Interviewer: The surface in question is a face of strands, loops and a short helix on a DUF2188 domain-containing protein from Alkalibacterium putridalgicola.

The target sequence is: MTPADNNRGNYFEKRAGTDDARYHVVTGEDARWEVKKEGEREAIFETNDKDEAIEEASKRAEEAETKVIVHGQDGQIEDQIEFDQ

The starting design, a 69-residue minibinder, is: SANAYPYKGLSPDELEAAMVREASIFFPGIRKVSKQSVRQVLREFVRDNPDAKASEAMIERAADRFLAQ

Here is the predicted structure of the unmutated complex.
């Protein structure tokens, strides 16, 4: 069975609607840190403390057995924390 | 009937535009994204969608277009 389901939607949009959706830790405005679920524009958690954002994203990703993608202030992906094993 | 390979037969311009859209979905409202990170995500897209026959040059152009938005 191919990974590309051909009926609807974009590749990442299809994953965002499943349990495989990943969680981002990114900077927001005013030096805040946000947790965002893949495919969703609105933050689900905000804080001034990057470690707190990583912890919150990790709790959600662990429960969902998916991954956290950690971004630095410069916009580089710095880390991926895996819970899908 | 549904197409098992939704990127098959896209012109280079159409595929490049699709890749820019995919990057925007992956980085939803995330404006501070390095080009290296955009390349990484687009390579993942190509790896998982072999019908998206994209070259590294196309990945570079799509990344540049995404960041220029």
């Amino acid at each position: 069975m191919t990974p590309a389901d051909n009926n609807r939607g974009n590749y990442f949009e299809k994953r965002a609607g499943t349990d495989d959706a990943r969680y981002h830790v990114v900077t927001g405005e005013d030096a805040r840190w946000e947790v965002k679920k893949e495919g969703e524009r609105e933050a689900i958690f905000e804080t001034n403390d990057k470690d707190e954002a990583i912890e919150e994203a990790s709790k959600r990703a662990e429960e969902a057995e998916t991954k956290v993608i950690v971004h630095g202030q410069d916009g580089q992906i710095e880390d991926q924390i895996e819970f899908d094993q | 009937s549904a197409n098992a390979y939704p990127y098959k037969g896209l012109s280079p311009d159409e595929l490049e535009a699709a890749m820019v859209r995919e990057a925007s979905i992956f980085f939803p409202g995330i404006r501070k994204v390095s080009k290296q990170s955009v390349r990484q995500v687009l390579r993942e897209f190509v790896r998982d969608n072999p019908d998206a026959k994209a070259s590294e040059a196309m990945i570079e152009r799509a990344a540049d277009r995404f960041l220029a938005q």

How does it sit on that surface?

Designer: It has no reliably predicted placement at the outset. All structures and binding effects here are computed, not measured.

Interviewer: What's the likely effect of p.Gln40Glu, in the binder's second helix?

Designer: Gln40 has no dependable contacts, and likely there is no real change in predicted binding. With the added negative charge the placement remains uncertain, and the starting design stays as the current lead.

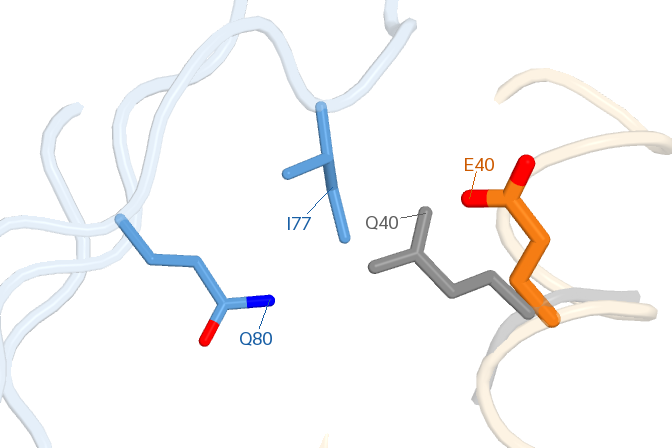
The p.Gln40Glu site with target Ile77 and Gln80, showing the old side chain in gray, the new one in orange and target residues in blue. In every panel, a dashed line is a polar contact in that particular model; the discussion ignores those that don't recur across predictions.

Interviewer: What impact does the loop mutation p.Tyr5His have on binding strength?

Designer: Tyr5 has no assignable partner, and predicted strength is essentially unaffected. The smaller ring leaves the complex unresolved, so tyrosine stays.

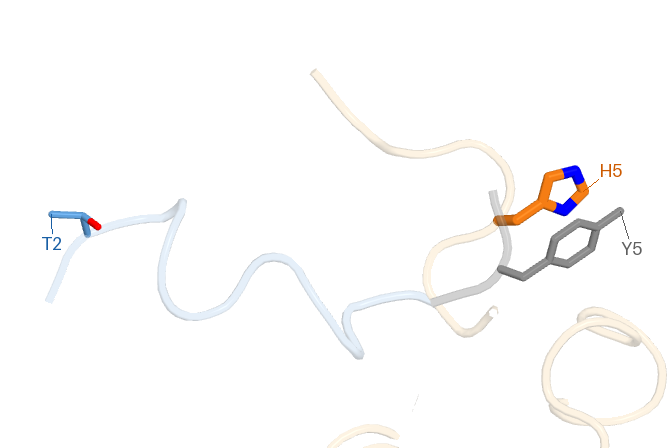
The p.Tyr5His site with target Thr2.

Interviewer: Is the p.Ala4Lys candidate worse at binding than the current lead, where this loop alanine has no defined contacts?

Designer: No, it is predicted to be about equivalent. A long, positive side chain brings no clear docking arrangement and is not kept.

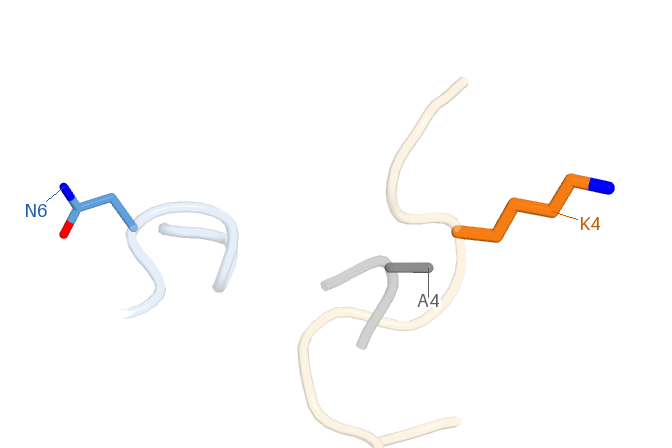
The p.Ala4Lys site with target Asn6.

Interviewer: What should we expect from p.Asn49Ser?

Designer: The partners of this loop asparagine are uncertain, and binding is expected to stay much the same. Exchanging small polar residues leaves the pose in doubt, and asparagine remains.

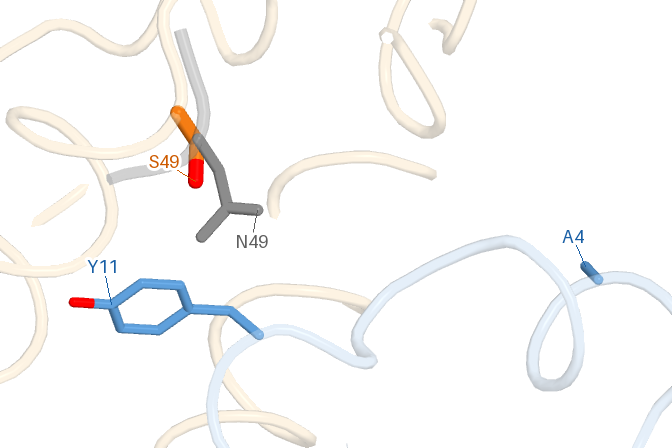
The p.Asn49Ser site with target Ala4 and Tyr11.

Interviewer: How does p.Ala2Leu affect binding strength?

Designer: Ala2, in the binder's opening loop, has no established contacts, and computed strength hardly moves. The extra hydrophobic surface finds no convincing place on the target and is dropped.

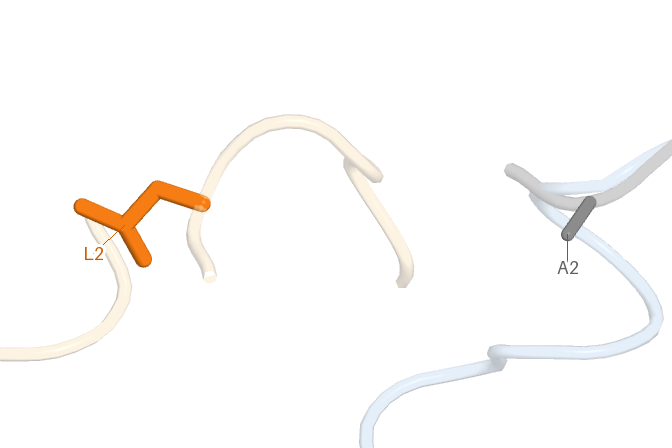
The p.Ala2Leu site, with the old binder laid onto the new pose and no target residue near enough to draw.

Interviewer: Next door, Asn3 also lacks a clear partner. Is p.Asn3Ser worse than the current lead?

Designer: No, the two are modelled as roughly equal, and the starting design stays. Without a trustworthy pose, such ties say little about what a position would need in a formed interface.

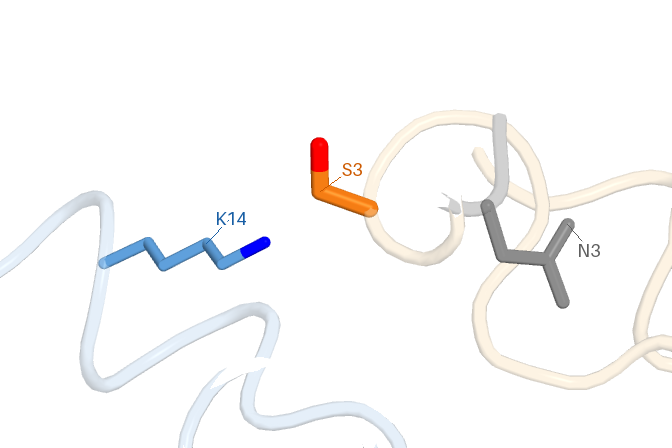
The p.Asn3Ser site with target Lys14, the old binder laid onto the new pose.

Interviewer: What's the likely effect of p.Pro28Met, at a loop proline with no defined contacts?

Designer: Likely a large gain in predicted binding. The binder now has a credible placement, with Met28 resting against target Gly39 and Arg41. Methionine's flexible chain may fit over the exposed glycine and along the arginine, while removing proline may also free the loop's backbone. This candidate becomes the current lead.

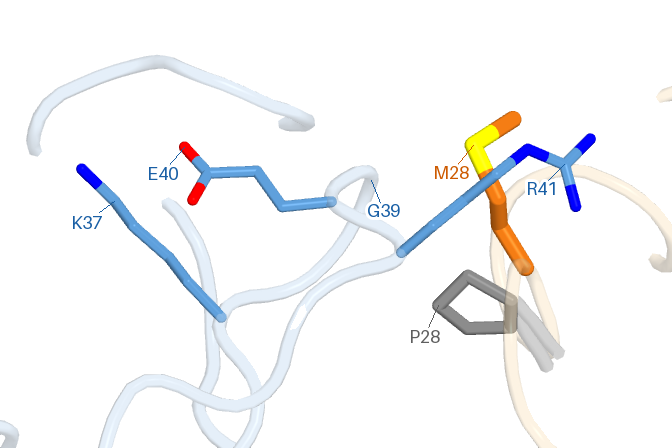
The p.Pro28Met site with target Lys37, Gly39, Glu40 and Arg41.

Interviewer: Binder Pro6, in the opening loop, grazes target Asn7, Arg8 and Asn10. What is the impact of p.Pro6Ser?

Designer: Predicted binding strength is about the same. Ser6 holds no lasting contact, although binder Glu22 now lies against target Phe12. The proline's light contacts seem dispensable, but the current lead stays as it is.

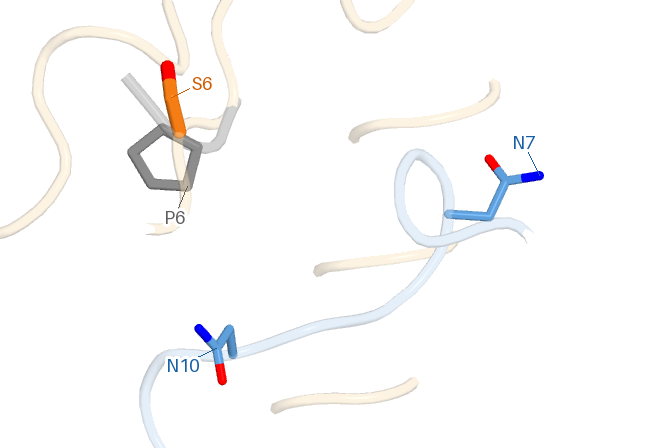
The p.Pro6Ser site with target Asn7 and Asn10.

Interviewer: Is a candidate with p.Phe26Tyr and p.Gln36Glu worse than the current lead?

Designer: Phe26, in the first helix, nestles among target Phe12, His24, Ile69 and Ile77, and its backbone hydrogen-bonds to His24. Gln36, in the second helix, hydrogen-bonds to target Gln76. Yes, the pair is predicted to be worse.

Tyr26 keeps only the packing with target Phe12 and His24, and Glu36 just brushes Gln76. Some contacts form elsewhere, but binder Glu44 loses target Tyr11. The added hydroxyl may be unwelcome beside the isoleucines, though either mutation could be responsible. Neither is kept.

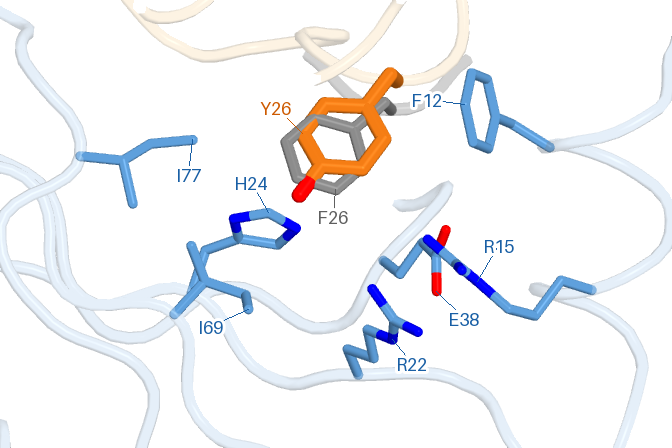
The p.Phe26Tyr site with target residues including Phe12, His24, Ile69 and Ile77.

Interviewer: What's the likely effect of p.Arg31Lys with p.Ser37Leu?

Designer: Loop residue Arg31 forms a salt bridge with target Glu29. Ser37, in the second helix, hydrogen-bonds to the backbone of target Gly75 and Ile77 and sits against Ile77. A large loss in binding is predicted.

Lys31 only skims target Glu34, and Leu37 meets Gly75 without those hydrogen bonds. Binder Phe26 and Phe27 lose contacts too. Leucine has no hydroxyl and may hold the chains apart, but the missing salt bridge could also matter. Both mutations are discarded.

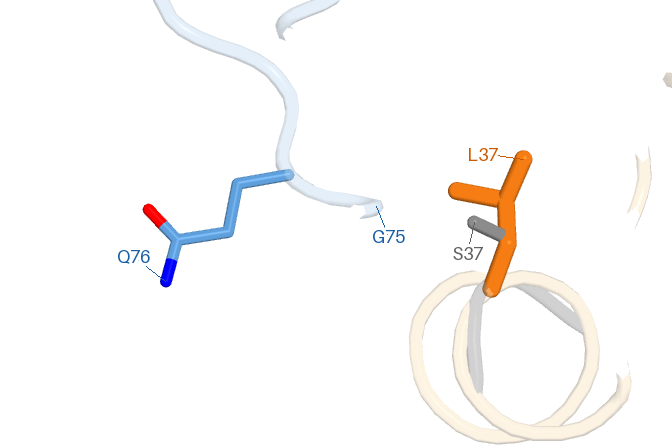
The p.Ser37Leu site with target Gly75 and Gln76, the old binder laid onto the new pose.

Interviewer: What happens to binding strength when p.Pro6Ser comes with p.Phe45Leu?

Designer: Pro6 lightly touches target Asn7, Arg8 and Asn10, while Phe45, in the second helix, leans on target Tyr11. Predicted strength increases.

Leu45 reaches both Tyr11 and Phe12 of the target, and Ser6 makes a backbone-to-backbone hydrogen bond with target Gly9. Binder Tyr7 also gains packing against Tyr11. Since p.Pro6Ser alone makes little difference, the leucine appears necessary for the gain, by itself or together with serine. Its branched shape may fit the aromatic pair better. Both mutations enter the current lead.

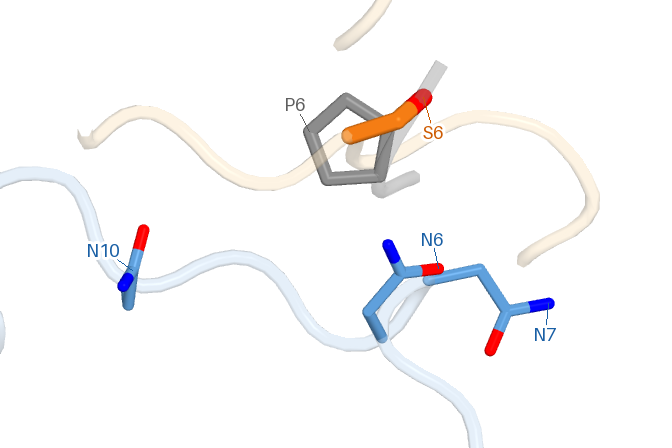
The p.Pro6Ser site with target Asn6, Asn7 and Asn10.

Interviewer: Is p.Ser37Trp worse than the current lead, whose serine bonds to the backbone of target Gly75 and Ile77?

Designer: Yes, it is predicted to be far worse. Trp37 presses against target His24, His71 and Ile77, but the serine's hydrogen bonds vanish. Binder Phe26 also loses its bond to target His24 and its packing with Ile69. Together with the leucine candidate, this suggests that the exposed target backbone needs a small polar partner, and extra bulk cannot compensate. Serine stays.

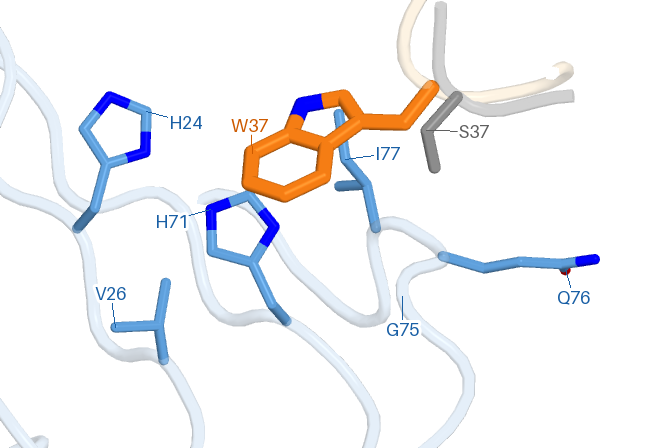
The p.Ser37Trp site with target His24, Val26, His71, Gly75, Gln76 and Ile77.

Interviewer: What's the likely effect of the loop mutations p.Tyr7Leu and p.Lys32Ser together?

Designer: Tyr7 lies against target Gly9 and Tyr11 and hydrogen-bonds to the backbone of Asn10 and Tyr11. Lys32 runs along target Asp74 and Gly75. Expect a large loss in modelled binding.

Leu7 has no persistent contact, and Ser32 only grazes target Gln73, Asp74 and Gly75. Binder Ser6 and Arg21 also lose their bonds to target Gly9. Both replacements may be too short, and leucine cannot replace tyrosine's hydroxyl, but their shares of the loss are unknown. Neither carries forward.

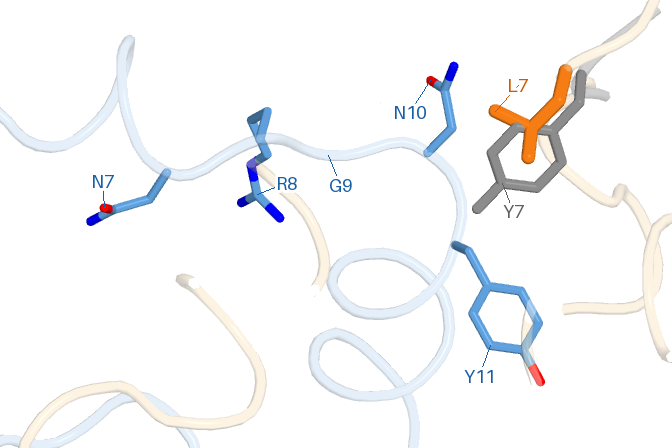
The p.Tyr7Leu site with target Asn7, Arg8, Gly9, Asn10 and Tyr11.

Interviewer: What is the impact of p.Phe27His with p.Asn49Tyr?

Designer: Phe27, in the first helix, contacts target His71, and loop residue Asn49 contacts target Tyr11. Computed binding strength decreases sharply.

His27 finds no stable partner, while Tyr49 still touches Tyr11. Binder Ser37 loses its bonds to the target backbone, and Leu45 loses target Phe12. A more polar ring at 27 or crowding at 49 could be disturbing the wider fit, and this pair cannot distinguish them. The current lead stands.

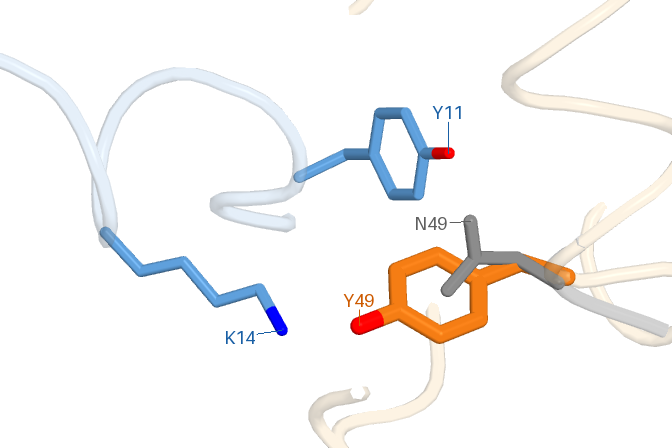
The p.Asn49Tyr site with target Tyr11 and Lys14.

Interviewer: Is the candidate with p.Glu22Ile and p.Asp48Ala worse than the current lead?

Designer: Glu22, in the first helix, hydrogen-bonds to the target backbone from Asn10 through Glu13. Asp48, in the second, touches and hydrogen-bonds to target Tyr11. Yes, predicted binding is worse.

Neither replacement maintains a contact, and the binder shifts, with its Glu14 gaining a salt bridge to target Arg8. Nonpolar side chains cannot accept the hydrogen bonds that probably help align this region, though neither mutation is isolated. Both acidic residues stay.

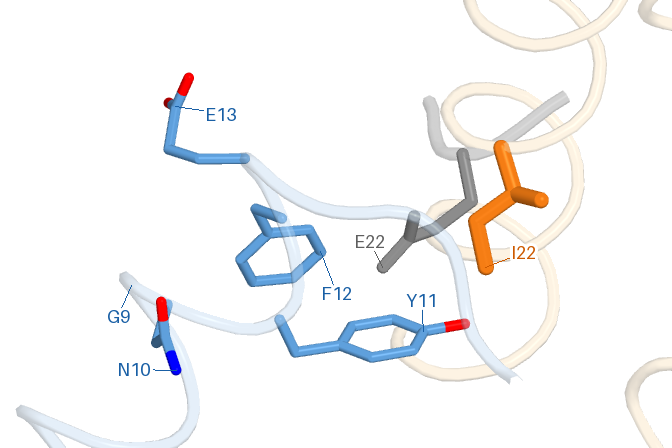
The p.Glu22Ile site with target Gly9, Asn10, Tyr11, Phe12 and Glu13.

Interviewer: Ile25, in the binder's first helix, rests against target Glu13. What's the likely effect of p.Ile25Tyr?

Designer: Likely a gain in predicted binding. Tyr25 spreads across target Phe12, Glu13 and Ala16 and hydrogen-bonds to Glu13. Binder Asn3 and Ser6 also gain backbone bonds to target Asn10 and Arg8, respectively. A ring with a polar tip seems suited to this partly hydrophobic, partly charged patch. The mutation joins the current lead.

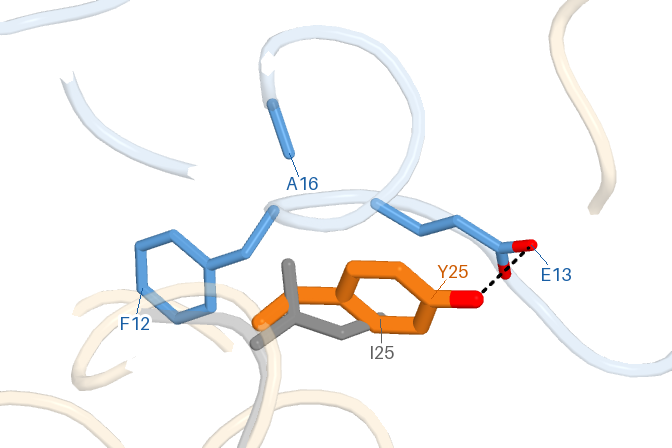
The p.Ile25Tyr site with target Phe12, Glu13 and Ala16.

Interviewer: Which design comes out best overall?

Designer: The one carrying p.Pro6Ser, p.Ile25Tyr, p.Pro28Met and p.Phe45Leu. It is predicted to bind far better than the start, with a confidently modelled interface.

Its sequence is: SANAYSYKGLSPDELEAAMVREASYFFMGIRKVSKQSVRQVLRELVRDNPDAKASEAMIERAADRFLAQ

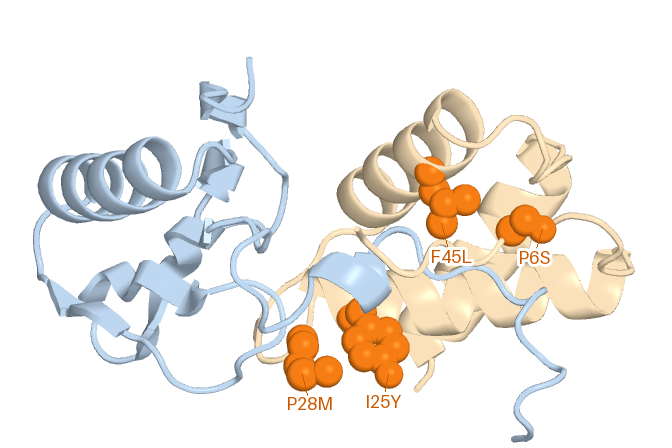
The whole final complex, with the target in pale blue, the binder in pale orange and side chains that differ from the start as orange spheres.

Interviewer: What does this target want from a binder?

Designer: The predictions favor close packing around target Tyr11 and Phe12, supplied by binder Tyr7, Tyr25, Phe26 and Leu45. Further along, they favor a flexible methionine at binder position 28 against target Gly39 and Arg41, and phenylalanine at 27 against target His71.

They also favor polar partners for exposed target backbone: binder Tyr7 and Glu22 for the stretch around target Asn10 and Tyr11, and a small Ser37 for target Gly75 and Ile77. Binder Asp48 bonds to target Tyr11, Arg31 now pairs with target Glu34, and Lys32 lies along target Asp74 and Gly75.

The clearest things to avoid in the binder are proline at 28 and bulk at 37. With less certainty, because the evidence comes from paired mutations, the predictions also discourage more polar rings at 26 and 27, shorter side chains at 7, 31 and 32, and nonpolar replacements for the acids at 22 and 48.